Client: The target is a C2 domain-containing protein from Emiliania huxleyi, possibly just one domain of it, and my design is a 70-residue minibinder. Where does it sit?

Target: MADLSDVVGAEIDLTVISGRGLIPKDGGFGFGARTSDPYVAIAAVLPAARSGRGGHCEELGRTAVIAKNLNPRWDQAFKFHLHGRRFRGDMLLRLRVWDSDAMSADDPMGEAVVPVGDLLGGQVIERWYAVRPYAGCKKASGDLQLRISAVLRTALSVSSHQSVRLPHGVLGVGATW

Starting design: GLEKYEPAIYRLAGEAIDQIDAKEILDVEVDVIPLKDGTVDFIVYIEYRDLKGKVRTKQAYYNIPEEEIQ

Computed backbone of the complex, before any changes:
């Protein structure tokens, strides 16, 4: 790969195409087959540094709920603009599957994780990602089918990227501070 | 330097502040990033006290062609 040190953001295209073999969360017997009403919540995760510099999690969107289906097909497209302090090359897209419940908190069904670094080569990736357990969700099953690509935002040069803190009281006409 | 961008910096910071319901503005910082495509990213970071007194932050993003900056 070419040196990507000038990348300061990305426009990420994500399609959540489908799930398969997702875990049922209704434990009932009798009339109903065990099932779930799945949706996918998408977040950007900036991992915490070893030094304890804070991690960060930002919700980016979610799919519609598909009722009573462990093999749902959402075909739902998202475009995310990640820039400034919302972007790092080591960030992750985290896709958590939830069982929607009208009367109580939604039940977690697991997560798939996509490193943004895998997208910075510019190619479109379409594949199945395993839905795995995590802290707070000890049991998960199945896969999510995702289509993902990124368009890079590249600085003219590293030295041209500058920050300024504005002095108090110098904002333009009409602004107070 | 940033001198050629200063009018845009102050204008966009003002626009970003106008879009929040703040009791008090605590800090404003602006990143200026000229891009290889001939545009410039201006990213305004605002730390503020909301109407209920809680400290919050906001990031407002602007992308402007170089020739339109003044």
């Amino acid at each position: 790969m070419a040196d990507l040190s000038d990348v300061v953001g990305a426009e990420i295209d994500l399609t959540v195409i489908s799930g398969r073999g997702l875990i049922p969360k209704d434990g009932g017997f009798g009339f109903g087959a065990r099932t779930s009403d799945p949706y996918v919540a998408i977040a950007a995760v900036l991992p915490a540094a070893r030094s304890g510099r804070g991690g960060h999690c930002e919700e980016l969107g979610r799919t519609a709920v598909i009722a009573k289906n462990l093999n749902p097909r959402w075909d739902q497209a998202f475009k995310f603009h990640l820039h400034g302090r919302r972007f790092r090359g080591d960030m992750l897209l985290r896709l958590r599957v939830w069982d929607s419940d009208a009367m109580s908190a939604d039940d977690p069904m697991g997560e798939a994780v996509v490193p943004v670094g895998d997208l910075l080569g510019g190619q479109v990736i379409e594949r199945w990602y395993a839905v795995r357990p995590y802290a707070g969700c000890k049991k998960a099953s199945g896969d999510l089918q995702l289509r993902i690509s990124a368009v890079l935002r590249t600085a003219l040069s590293v030295s041209s990227h500058q920050s300024v803190r504005l002095p108090h009281g110098v904002l333009g006409v009409g602004a107070t501070w | 330097g940033l001198e050629k961008y200063e009018p845009a910096i102050y204008r966009l910071a003002g626009e970003a502040i106008d879009q929040i319901d703040a009791k008090e503005i605590l800090d404003v910082e602006v990143d200026v990033i000229p891009l290889k495509d001939g545009t410039v990213d201006f990213i305004v970071y605002i730390e503020y006290r909301d109407l209920k007194g809680k400290v919050r932050t906001k990031q407002a993003y602007y992308n402007i062609p170089e020739e339109e900056i003044q």

Consultant: Its first strand pairs with the target's C-terminal stretch around Gln162 to Leu166. Its first helix covers hydrophobic residues there, and its other strands reach toward target His83 and Arg153. The structures are computed rather than measured, so every effect on binding is a prediction.

Client: What happens with L35F and Y45M, in the binder's first and second strands?

Consultant: That variant is far less likely to bind, by the model. In the baseline, Leu35 only grazes the target near Arg153, while Tyr45 lies against target Arg85 and hydrogen-bonds to its backbone. Methionine lacks that hydroxyl and phenylalanine adds bulk, but no reliable complex emerges to show which matters.

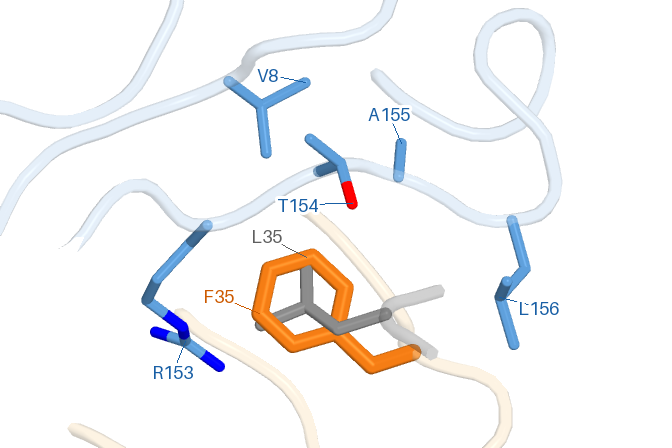
L35F near target Val8 and Arg153 to Leu156, with old side chains gray, new ones orange and target residues blue. Each close-up shows one of several predicted models, with close polar atoms joined by dashes; a bond that most other predictions lack is treated as absent in the text.

Client: And L26N with D41E, in those same strands?

Consultant: The pair is expected to be a weaker binder. Position 26 stays marginal, near target Trp177. Binder Asp41 has a salt bridge to target Arg153, whereas the longer glutamate hydrogen-bonds to His83 instead. Either substitution could be responsible.

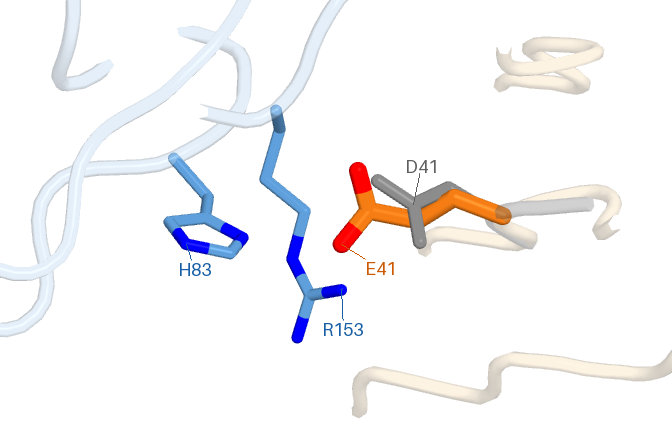
D41E beside target His83 and Arg153.

Client: How about L26F, V30F and L35I, all in the first strand?

Consultant: By the model, binding becomes much less likely, and the binder finds no dependable placement. Leu26 and Leu35 are peripheral, but Val30 pairs its backbone with target Val164 and rests on Leu166. A ring might crowd that junction, though the substitutions aren't separated.

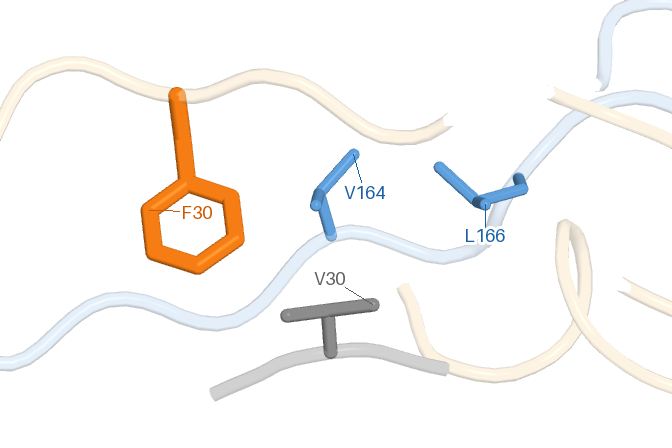
V30F laid onto the earlier pose, with target Val164 and Leu166.

Client: What does D41M do alone?

Consultant: It is about as likely to bind as the baseline, by the model. Methionine gives up the salt bridge but lies against target His83 and Arg153, while binder Asp37 takes over pairing with that arginine. This may compensate. The baseline keeps Asp41.

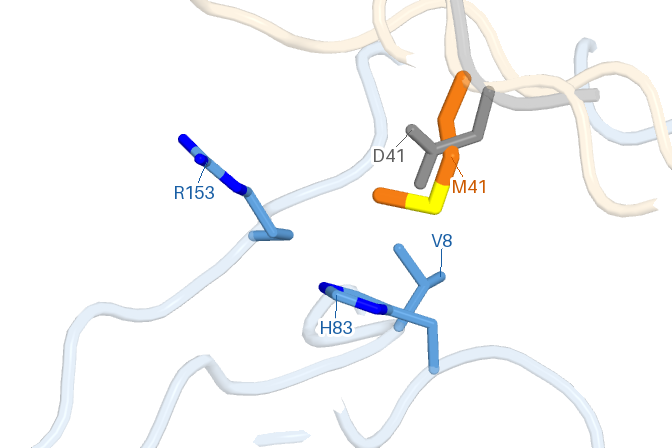
D41M with target Val8, His83 and Arg153.

Client: Suppose I combine V30I and P34V with N63L in the third strand?

Consultant: This variant is expected to be a stronger binder and becomes the baseline. Ile30 keeps valine's contacts. Pro34 bonds through its backbone to target Leu156; Val34 bonds to Ser159 and Ser160 instead, perhaps helped by the backbone NH that proline lacks. Position 63 stays peripheral. The pose also shifts, moving binder Ile33 onto target His83 and Val158, so no single substitution gets the credit.

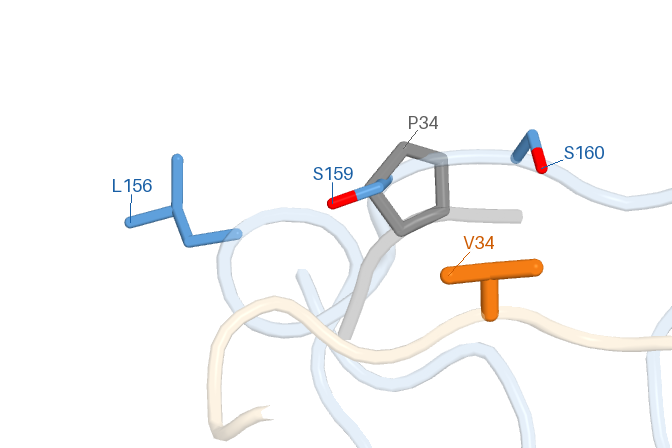
P34V with target Leu156, Ser159 and Ser160.

Client: What about Y10W and D18E in the first helix, plus I30R?

Consultant: Expect a far weaker binder, with no trustworthy pose. Tyr10 covers target Leu166, Val170 and Leu171, Ile30 also touches Leu166, and Asp18 has no steady partner. A larger ring or a charge could plausibly disrupt that hydrophobic patch.

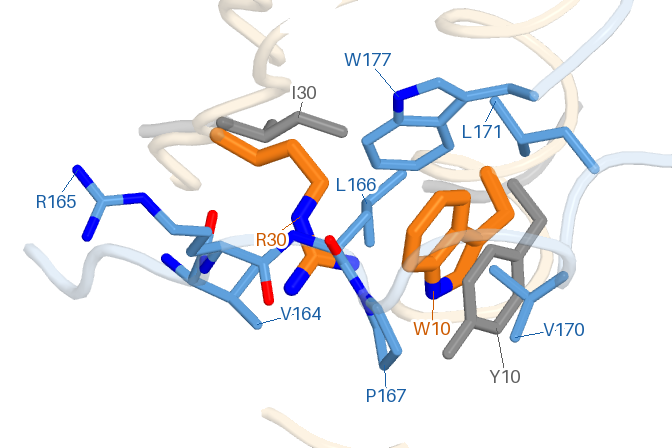
Y10W and I30R laid onto the earlier pose, near target Val164, Leu166, Val170 and Leu171.

Client: And R56H, in the third strand?

Consultant: The model makes it less likely to bind. Arg56 forms a salt bridge with target Glu59 and lies against Arg62 despite their like charges. Histidine, shorter and mostly neutral, loses the bridge and only brushes Arg62, which suggests that reach and charge matter here.

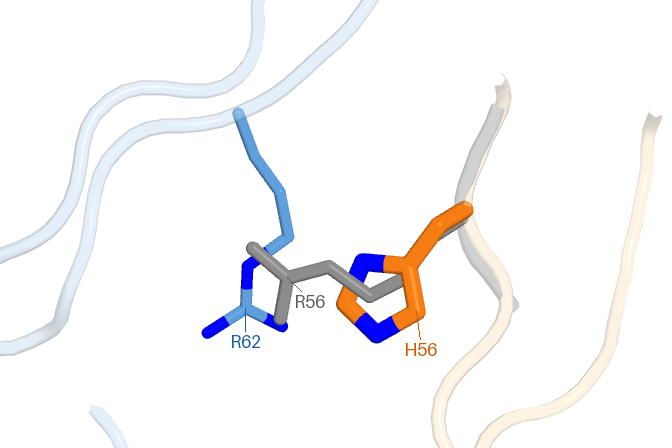
R56H beside target Arg62, with the old binder laid onto the new pose.

Client: How do I33F and L63F fare together?

Consultant: They are expected to give a much weaker binder. Ile33 nestles among target His83, Val158 and His161, while Leu63 scarcely reaches Glu11 and Arg153. Phenylalanine may be too large for the first spot, but without a reliable complex that remains a guess.

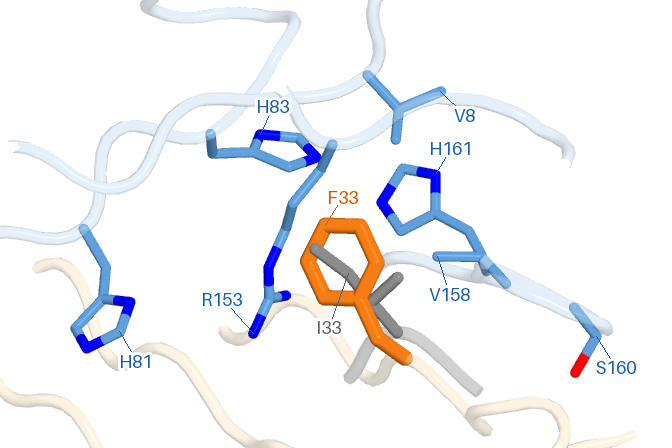
I33F among target His81, His83, Val158 and His161.

Client: What of I43V, in the second strand?

Consultant: That variant is more likely to bind, by the model, and is carried forward. Both side chains touch target His81. With a methyl group gone, binder Asp41 settles against His81 and Arg153, and Asp31 gains a salt bridge to target Arg86. The smaller residue may let the sheet seat better.

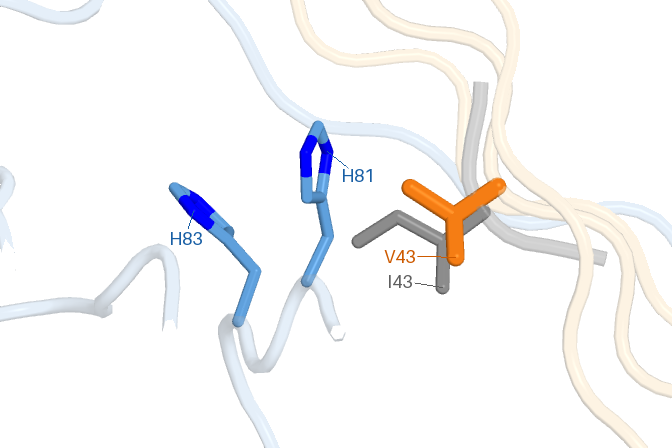
I43V near target His81 and His83.

Client: And I30V, restoring the original residue?

Consultant: A weaker binder is expected, so Ile30 stays. Both residues pair with target Val164 and touch Leu166, although neighboring Asp31 loses its hydrogen bond to target His161. Isoleucine's extra carbon probably fills the space better.

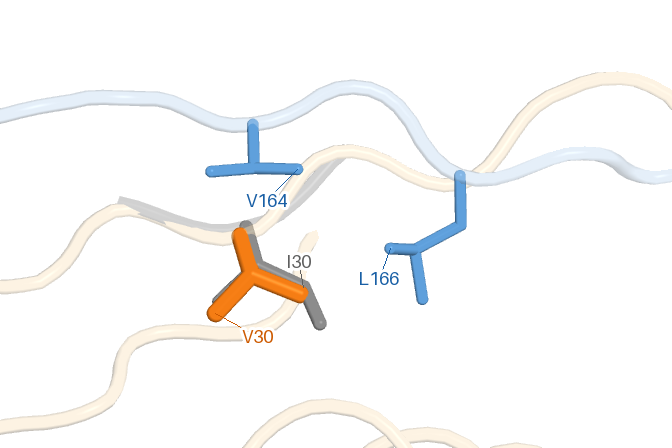
I30V with target Val164 and Leu166.

Client: What does K58H do in the third strand?

Consultant: By the model, the chance of binding is essentially unchanged. Lysine skims target Glu59 and Leu60, and histidine skims only Glu59, so neither seems to contribute much. The baseline retains Lys58.

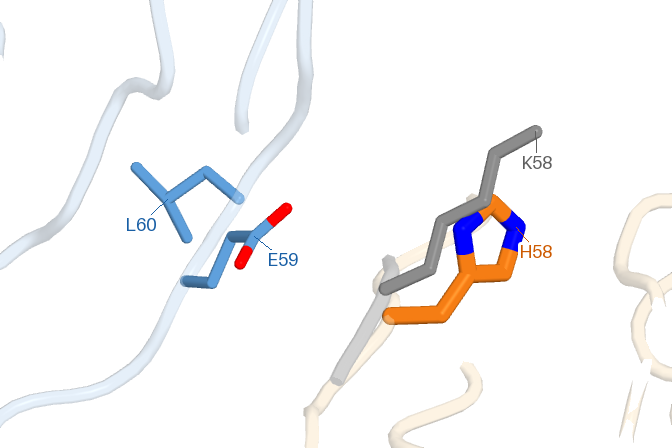
K58H near target Glu59 and Leu60.

Client: How about L2A and G14R, both in the first helix?

Consultant: Together they are expected to make a stronger binder, which becomes the baseline. Leu2 touches target Gln162 and Val164; alanine lets go of Val164 but adds a backbone hydrogen bond to Gln162. Gly14 has no steady contact, whereas arginine lies on target Leu171, presumably through its hydrocarbon stem. Binder Ile25 and Val28 also gain Val173, and Ile25 pairs with Gly174. The target's tail seems better held, though either substitution could be the cause.

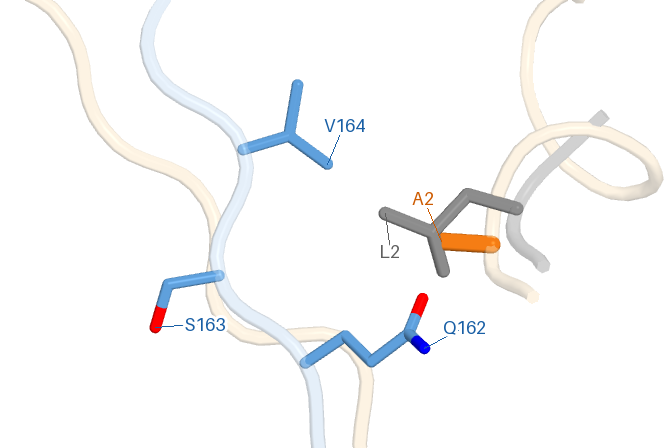
L2A with target Gln162, Ser163 and Val164.

Client: And T57L, in the third strand?

Consultant: It is far less likely to bind, by the model. Thr57 hydrogen-bonds to the backbone of target Glu59, while leucine merely leans on Glu58 and Glu59. A hydroxyl probably suits this polar edge better. The distant contacts with target Val173 and Gly174 also loosen, for no evident reason.

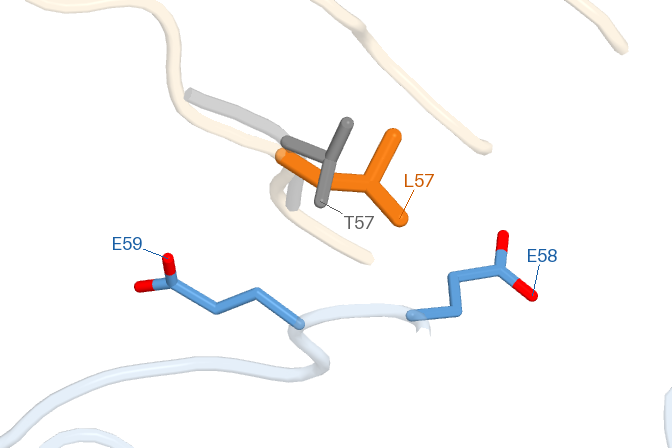
T57L beside target Glu58 and Glu59.

Client: What if I make G1M and A2L at the N-terminus, along with Y45D?

Consultant: The expected result is a much weaker binder. Met1 lies on target Gln162, which glycine hardly reaches, and Leu2 regains Val164 but loses alanine's hydrogen bond. Asp45 trades tyrosine's packing on Arg86 for a salt bridge with Arg85. The pose shifts, and binder Arg14, Ile25 and Val28 lose contacts with the tail. Those losses may outweigh the gains, but I can't blame one substitution.

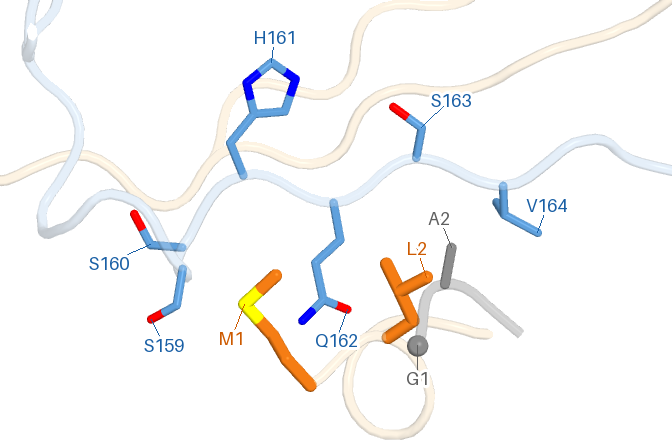
A2L and G1M along target Ser159 to Val164.

Client: And K54D, in the third strand?

Consultant: It is expected to be neither a stronger nor a weaker binder. Neither residue holds a steady target contact, which may be why reversing the charge matters little. Lys54 stays.

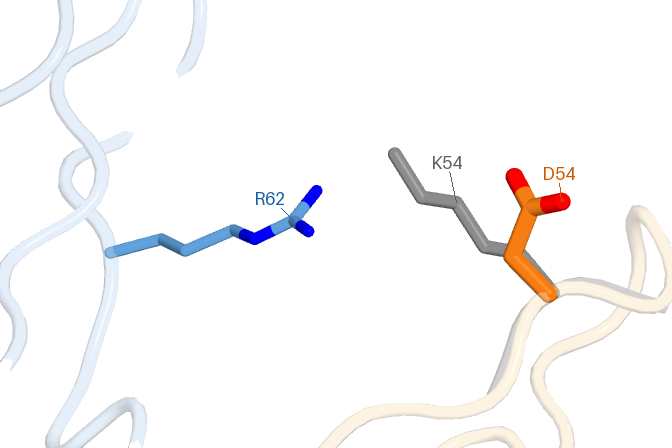
K54D with target Arg62.

Client: Which design comes out best overall?

Consultant: The baseline carrying L2A, G14R, V30I, P34V, I43V and N63L. It is expected to be a far stronger binder than the starting design, and its modeled interface is confident.

Final design: GAEKYEPAIYRLAREAIDQIDAKEILDVEIDVIVLKDGTVDFVVYIEYRDLKGKVRTKQAYYLIPEEEIQ

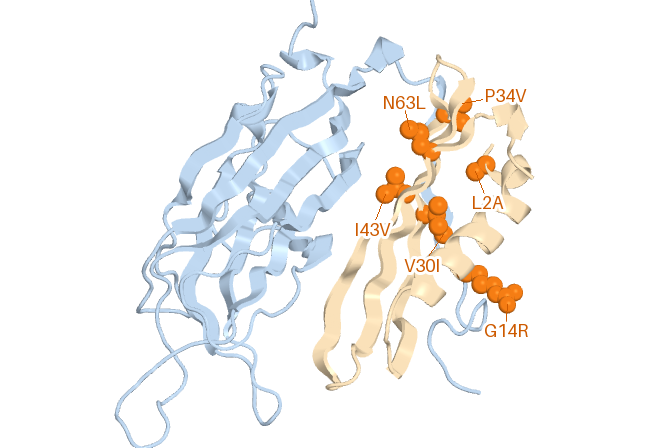
The final complex, target pale blue and binder pale orange, with side chains that differ from the start as orange spheres.

Client: So what does this target want from a binder?

Consultant: The predictions favor a strand whose positions 25, 28, 30, 32 and 34 pair backbones with the target's C-terminal stretch. Isoleucine beats valine at 30, against target Leu166, while binder Tyr10, Arg14 and Ile17 cover the hydrophobic tail and Ile33 fits beside target His83. Acidic residues at 27, 29 and 31 meet target Arg165, Arg85 and Arg86.

Across the sheet, they favor valine over isoleucine at 43, a long positive side chain at 56 and threonine's hydroxyl at 57, those two facing target Glu59. Position 41 accepts aspartate or methionine, and 54 and 58 tolerate the changes tried.

Avoid histidine at 56 and leucine at 57. Be wary of aromatic rings at 30, 33 or 35, a charge at 30, and replacing Tyr10 or Tyr45, although those warnings rest only on combined substitutions.